# Side-chain swaps in a minibinder against a phasin

A lone histidine sits midway along the site, a polar ring on a helical surface lined with alanines, valines and leucines. The target is a phasin family protein from Oscillatoriales, possibly just one domain of it, and the binder was a 77-residue minibinder with two helices. Every structure and outcome here reflects a computed picture of the interface, not a bench measurement.

Target sequence: MSSLEQAKESVALINNWNLSPKVVKTEGAGKAYQAVAQSMSLAIQDATEHLRNVSAVAQAAIAVSTELMIANKQVYPYSQFIDEAQQTVDKAEQTFKRVGMDAGDILNNFPSGE

Starting binder: MSKKSSSDSFAELEERFLEALIEFYESSREHLENLAELLEKNTSDDSPRAQRLIAALKKAAKINSKEADFLESIKEQ

Predicted structure:
């Protein structure tokens, strides 16, 4: 995804800037906000990619578990595998939502001027 | 409009964000490992498709573990 690649490049530039002692000493609150926002954006991009991967392997586990249930003509324990895979996706989505909410809290408290 | 205490310092908010990320990766690792273990204990070693899936789940869990470990090391520095 090109927008994700652009965000990674932008944060690499900002991180390089922020590590410079000269830039750190001369930057104000506006530059600190931008560096934090960019770093969070990249962390969220990485977590999004991992969420997609978690979802993909969990869906594969559901498919395999369904195949095993049919082949063995047994609901248990294969229904437990399906439940665990669904829970895996649900928990990943739930914790990812919390990441996004905390990122929003930081941005809203950083630029609000209070 | 309520005034936040010194606990809304950006260091505390950044720590909350980092902890949420760590929880995301650790929860994902835990569930992926549990799923891999359940499949491993309940499938035959002779099922190539099941074995490939188990390996993929373990690999995904390892990747999530590495991300969580990295974030933990940053948090403690």
């Amino acid at each position: 995804m090109s927008s994700l690649e652009q965000a990674k490049e932008s944060v690499a530039l900002i991180n390089n800037w922020n590590l410079s002692p000269k830039v750190v000493k001369t930057e104000g609150a506006g530059k600190a906000y931008q560096a934090v926002a960019q770093s969070m954006s990249l962390a969220i991009q990485d977590a999004t990619e991992h969420l997609r991967n978690v979802s993909a392997v969990a869906q594969a586990a559901i498919a395999v578990s369904t195949e095993l249930m049919i082949a063995n003509k047994q609901v248990y324990p294969y229904s437990q595998f399906i439940d665990e895979a669904q829970q895996t996706v649900d928990k990943a989505e739930q914790t990812f939502k919390r990441v996004g909410m905390d990122a929003g809290d930081i941005l809203n408290n950083f630029p609000s001027g209070e | 409009m309520s005034k936040k205490s010194s606990s809304d310092s950006f260091a505390e908010l950044e720590e909350r964000f980092l902890e949420a990320l760590i929880e995301f990766y650790e929860s994902s690792r835990e569930h992926l490992e549990n799923l891999a273990e359940l499949l491993e204990k309940n499938t035959s070693d002779d099922s190539p498709r099941a074995q490939r899936l188990i390996a993929a789940l373990k690999k995904a869990a390892k990747i999530n573990s590495k991300e969580a470990d990295f974030l933990e090391s940053i948090k403690e520095q």

All swaps were in the binder, and each trial was built on the running best, initially the starting design.

## Trial 1: L35M, L53M, L57V

Leu35 lay against target Ala61, Phe81, Glu84 and Ala85, Leu53 against target Ala60, Ala61 and Val64, and Leu57 against target Val57. For this variant, predicted affinity relative to the running best fell. No reliable pose emerged. All three swaps stayed hydrophobic, so shape was the likelier problem.

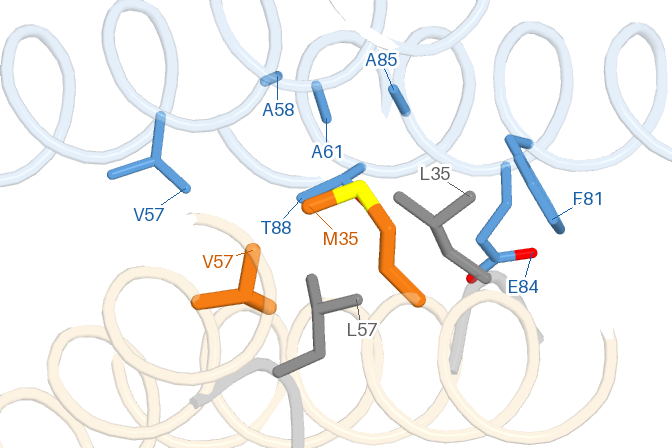
L35M and L57V near target Val57, Ala61 and Phe81, with old side chains gray, new ones orange and target residues blue. Dashes in these pictures mark polar contacts in a single prediction; the text follows the consensus of the predictions, so the two can differ.

## Trial 2: S27Y, L35Y

Ser27 grazed target Lys91, while Leu35 occupied the patch around target Ala61 and Phe81. On the matter of these two tyrosines, predicted binding suffered. The binder's placement became uncertain, perhaps because the rings crowded closely packed helices.

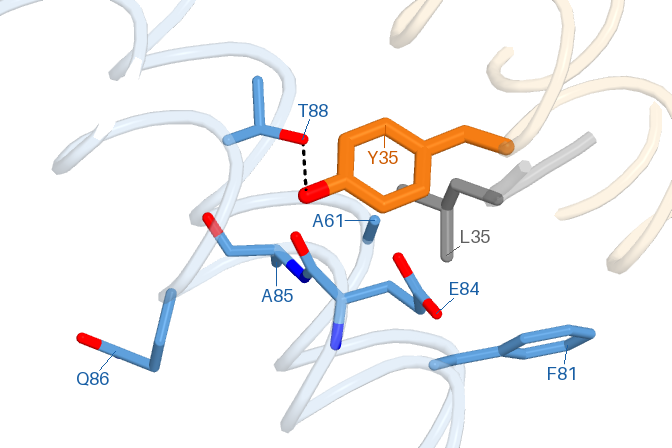
L35Y beside target Ala61, Phe81, Glu84 and Ala85.

## Trial 3: F10K, Y25N

Phe10 rested on target Asn109 and Phe110. Tyr25 leaned on target Ala47 and His50 and hydrogen-bonded to the Ala47 backbone. The pair was predicted to disfavor complex formation. No dependable pose remained, and losing two aromatic packing surfaces was a plausible cause.

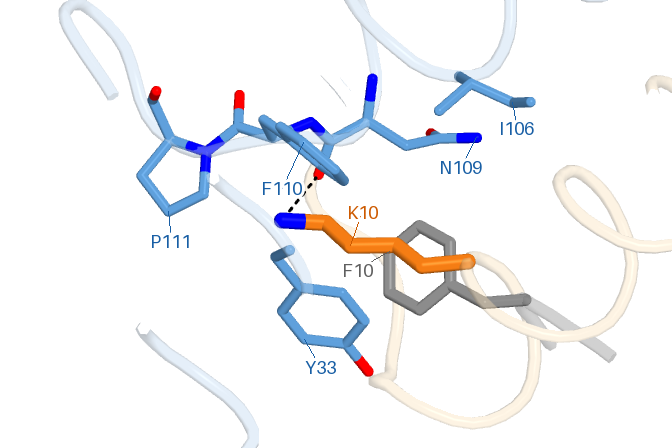
F10K near target Ile106, Asn109 and Phe110.

## Trial 4: Y25E, S28P, L32V

Tyr25 covered target Ala47 and His50. Ser28 brushed target Val54 and Ala92, and Leu32 brushed target Val54, Val57 and Thr88. Predicted affinity fell sharply, and the complex was poorly defined. Proline lacks the backbone hydrogen a helix needs and may have distorted the first helix, though the lost ring could also have mattered.

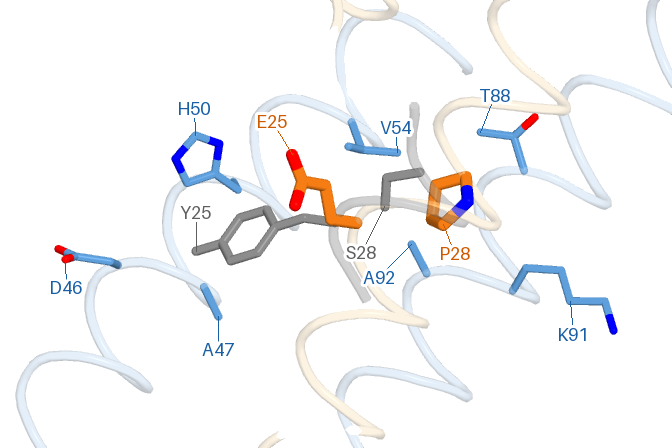
Y25E and S28P, laid onto the earlier pose, near target Ala47, His50 and Val54.

## Trial 5: F10K, R16Q, L57F, A60F

Phe10 met target Asn109 and Phe110, Arg16 formed salt bridges with target Asp102 and Asp105, and Leu57 touched target Val57. Binder Ala60 had no lasting contact. Predicted binding suffered badly, leaving no trustworthy pose. The lost ring at 10 and the added bulk in the second helix were both suspects.

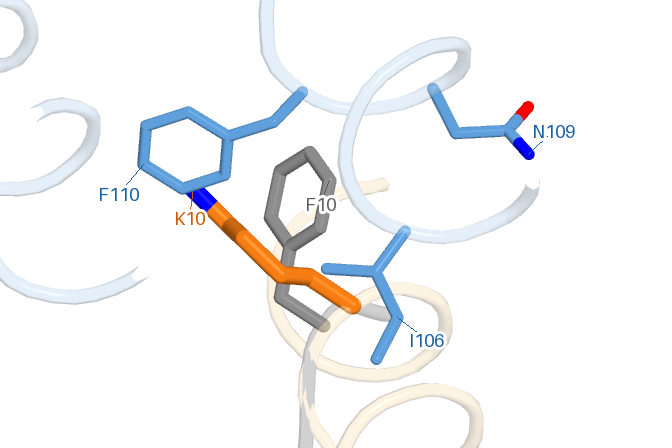
F10K, laid onto the earlier pose, beside target Ile106, Asn109 and Phe110.

## Trial 6: Y25L, L38K, N42R

Tyr25 sat on target Ala47 and His50. Leu38 and Asn42 both touched target Phe81, with Leu38 also reaching target Glu84. The set was predicted to strongly disfavor complex formation. The binder found no convincing position. Two charges probably made poor cover for Phe81, and leucine could not supply the tyrosine's hydrogen bond.

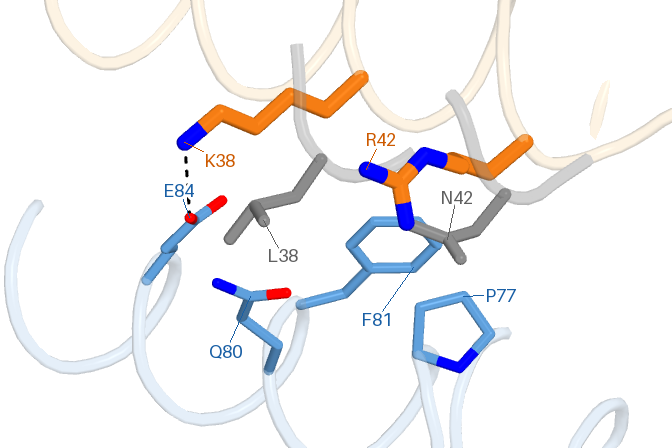
N42R and L38K near target Pro77, Phe81 and Glu84.

## Trial 7: R16E, F17Y, F24Y, Y25R

Arg16 paired with target Asp102 and Asp105, and Tyr25 with target Ala47 and His50. Phe17 nestled among target Met40, Ala43, Ile44, Val99, Asp102, Ala103 and Ile106, and Phe24 among target Ala47, His50, Leu51, Ala92, Thr95 and Phe96. Predicted affinity dropped steeply, with no settled pose. Burying hydroxyls in two largely nonpolar pockets may have been costly, but no swap could be singled out.

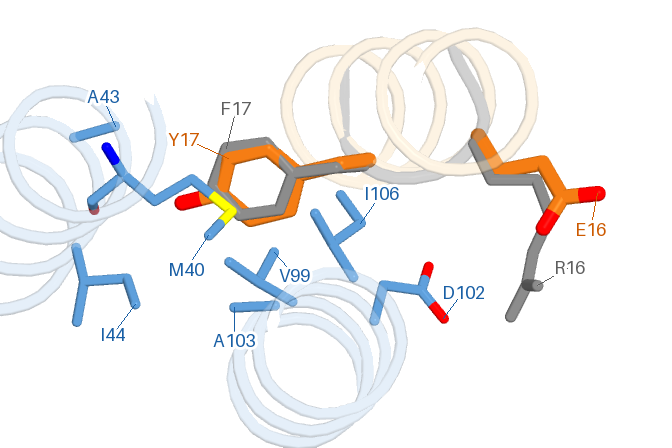
F17Y and R16E, laid onto the earlier pose, near target Met40, Val99, Asp102 and Ile106.

## Trial 8: Y25V, L38Q

Tyr25 contacted target Ala47 and His50, and Leu38 contacted target Phe81 and Glu84. Predicted binding suffered greatly. The pose was again unresolved. Valine probably lacked the tyrosine's reach, while glutamine offered Phe81 a less hydrophobic partner.

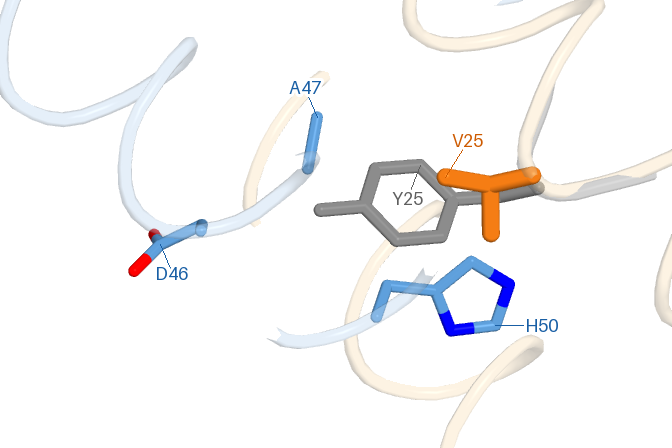
Y25V beside target Asp46, Ala47 and His50.

## Trial 9: F17T, E23R, L35F

Phe17 filled the pocket between target Met40 and Ile106, and Leu35 adjoined target Phe81. Glu23 touched target Thr95 and formed a salt bridge with target Arg98. These swaps were expected to disfavor complex formation heavily. Without a credible pose, an underfilled pocket, repulsion from Arg98 and crowding at 35 all remained possible causes.

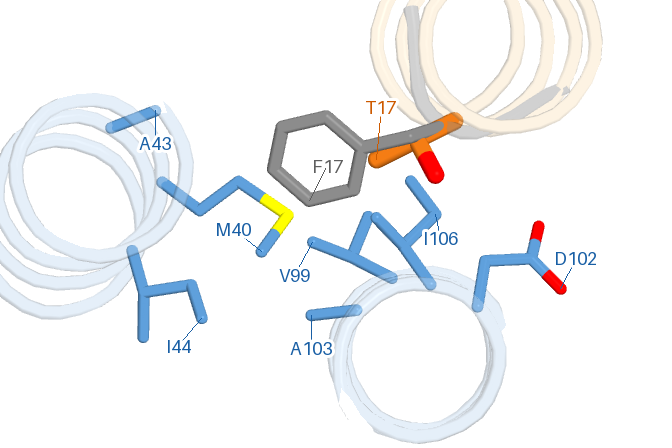
F17T, laid onto the earlier pose, among target Met40, Ile44, Val99 and Ile106.

## Trial 10: E14I, E67F

Binder Glu14 only skimmed target Val36 and Ile106, and binder Glu67 skimmed target His50. Predicted affinity stayed about level, and neither swap was kept. The new isoleucine packed against target Ile14, Asn18 and Ile106, and the new phenylalanine against target Leu4 and Ala7. Binder Phe17 also gained target Ile14. These extra contacts did not explain the flat result.

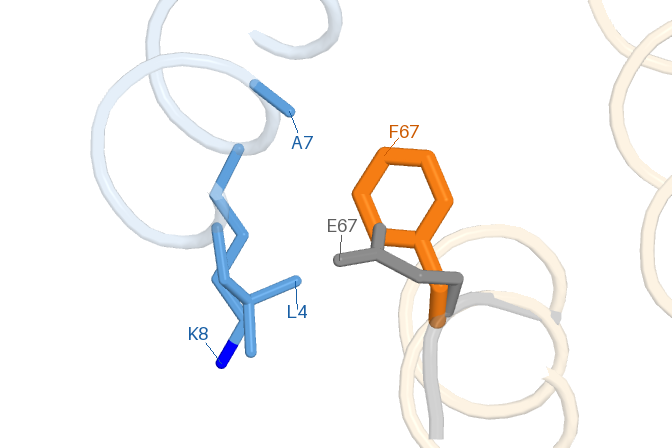
E67F near target Leu4, Ala7 and Lys8, with the old binder laid onto the new pose.

## Trial 11: D8K, S28N

Asp8, in a loop, had no persistent target contact, and Ser28 lightly touched target Val54 and Ala92. Predicted binding improved greatly, and the variant became the running best. Asn28 now packed against target Val54 and Phe10 gained target Val36, while binder Lys8 remained without a steady partner. Asparagine may have filled a small gap, and the charge reversal may have suited the acidic target. Neither effect was isolated.

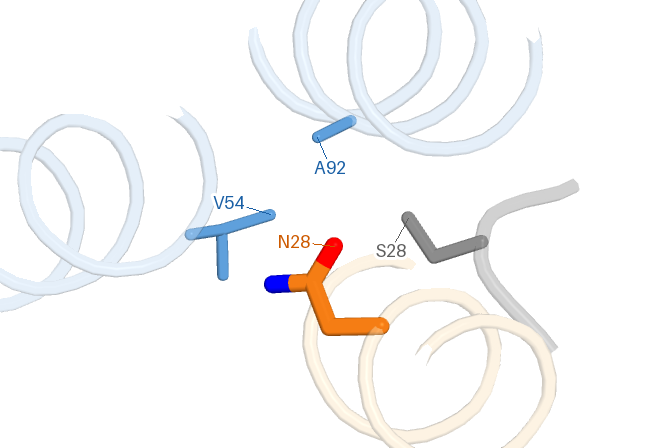
S28N beside target Val54 and Ala92.

## Trial 12: A11V, R16D, A20S, F70Y

Ala11 and Phe70 had no stable target contacts. Arg16 bridged to target Asp102 and Asp105, and Ala20 rested on target Val99. The group was predicted to favor complex formation, and all four swaps were carried forward.

Ser20 packed against target Arg98 and Val99 and hydrogen-bonded to target Asp102. Tyr70 lay against target Lys8 and hydrogen-bonded to its backbone. Asp16 only grazed target Asp102, and Val11 gained no partner. The two new hydroxyls may have outweighed the lost salt bridges, which were evidently dispensable in this combination.

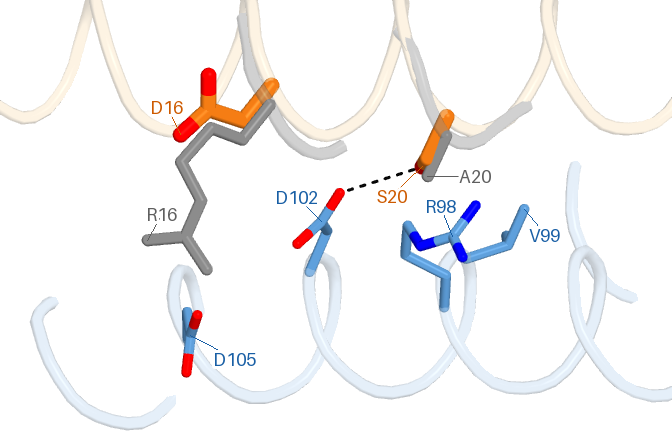
A20S and R16D near target Arg98, Val99, Asp102 and Asp105.

## Trial 13: F10E, F17W, N28H

Phe10 touched target Val36, Ile106 and Phe110, Phe17 held its pocket by target Met40, and Asn28 met target Val54. Predicted affinity fell a long way. No firm pose survived. Glutamate probably suited the nonpolar patch poorly, and the larger side chains at 17 and 28 may not have fitted.

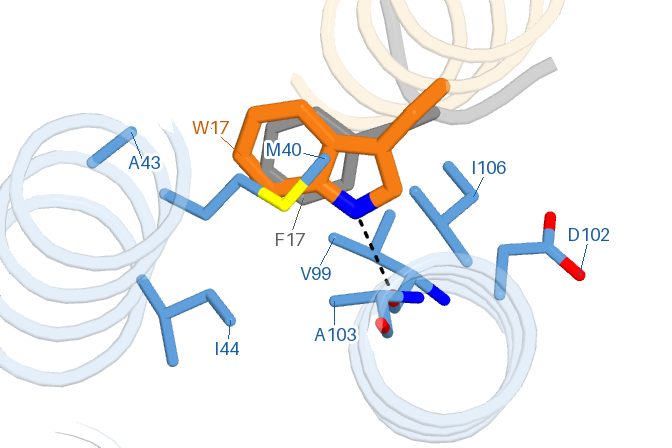
F17W among target Met40, Ile44, Val99 and Ile106.

## Trial 14: H31S, I74L

His31 lay on target Thr88 and Lys91, and Ile74 on target Val11. Predicted binding was essentially unaffected, and the running best stood. Ser31 retained only Thr88, while Leu74 had no steady partner, suggesting that the lost contacts contributed little.

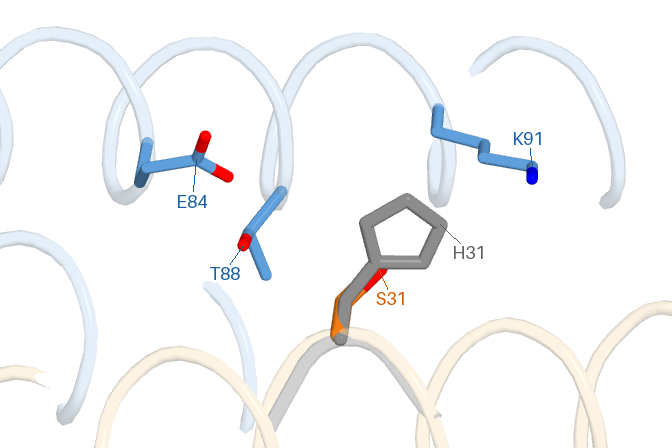
H31S near target Glu84, Thr88 and Lys91.

## Trial 15: F10W, S20R

Phe10 spanned target Val36, Ile106 and Phe110. Ser20 touched target Arg98 and Val99 and hydrogen-bonded to target Asp102. The pair likely disfavored complex formation, according to the prediction.

Trp10 kept only target Phe110, and Leu13 lost target Asp105. Arg20 packed against all three of the serine's partners and formed a salt bridge with Asp102, but brought its positive charge close to Arg98. Repulsion and poorer packing may together have outweighed the bridge.

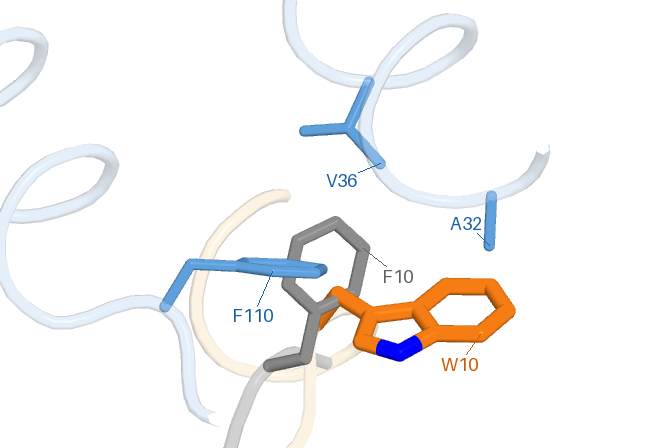
F10W near target Ala32, Val36 and Phe110, with the old binder laid onto the new pose.

## Trial 16: S20Y, L38I

Ser20 sat among target Arg98, Val99 and Asp102, and Leu38 against target Phe81 and Glu84. Predicted affinity fell sharply. The binder could not be placed with confidence. Tyrosine may have been too large for a spot that had accepted alanine and serine, though isoleucine's different branching could have contributed.

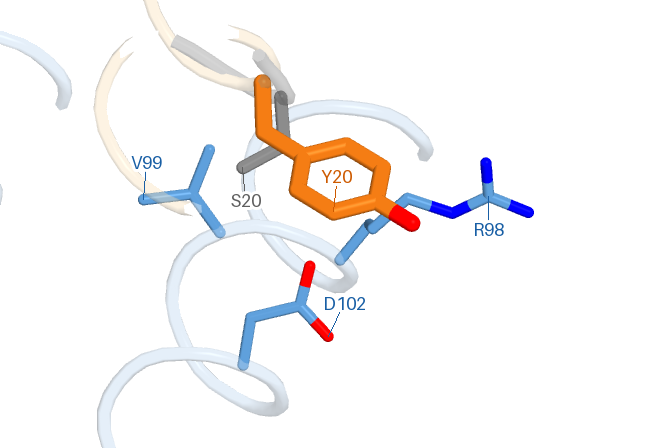
S20Y beside target Arg98, Val99 and Asp102.

## Trial 17: N42I, L53V, L71Y

Asn42 touched target Pro77 and Phe81, Leu53 covered target Ala60, Ala61 and Val64, and Leu71 had no regular contact. Predicted binding improved, and all three swaps were kept.

Ile42 added target Tyr78 to the asparagine's partners, and Leu35 gained contacts with target Phe81 and Thr88. Val53 kept the leucine's partners, while Tyr71 just brushed target Ala43. Better hydrophobic cover of the aromatic patch was a plausible reason, although no swap was tested alone.

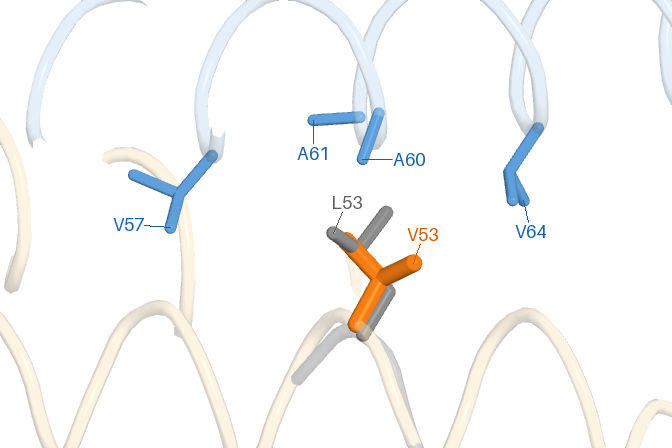
L53V beside target Val57, Ala60, Ala61 and Val64.

## The best design

The variant from trial 17 was the best overall, carrying D8K, A11V, R16D, A20S, S28N, N42I, L53V, F70Y and L71Y. Its interface was modelled with confidence, and its predicted binding was far better than the start's.

Final binder: MSKKSSSKSFVELEEDFLESLIEFYESNREHLENLAELLEKITSDDSPRAQRVIAALKKAAKINSKEADYYESIKEQ

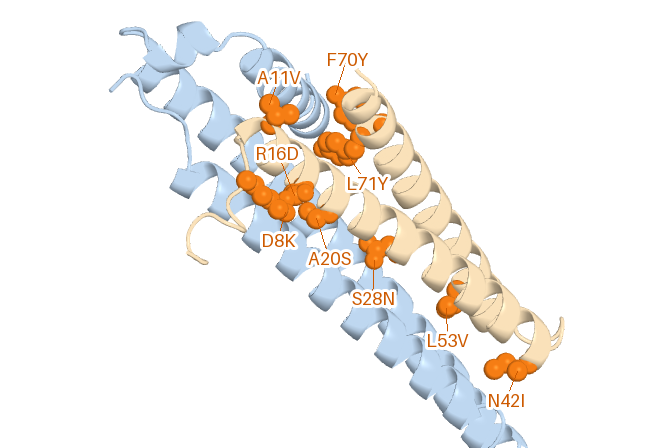
The whole final complex, with the target pale blue, the binder pale orange and side chains that differ from the start as orange spheres.

## What this target wants

The predictions favored a long helix with aromatic anchors: binder Phe10 on target Ile106 and Phe110, Phe17 between target Met40 and Ile106, Phe24 by target Leu51 and Phe96, and Tyr25 on target Ala47 and His50. Farther along, they favored aliphatic Leu35, Leu38, Leu39 and Ile42 around target Phe81. On the second helix, binder Val53 and Leu57 covered the patch from target Val57 to Val64, and Arg49 paired with target Glu67.

Between the anchors, the preferred designs had compact polar residues, with Ser20 hydrogen-bonding to target Asp102 and Asn28 against target Val54. Positions 16 and 31 appeared more tolerant.

The predictions argued against bulk at 20, proline within the first helix, and charges facing target Phe81 or Phe110. Every variant that replaced one of the four aromatic anchors, Leu35 or Leu38 fared worse, even with similar side chains. Because swaps always came in groups, these preferences remained inferences.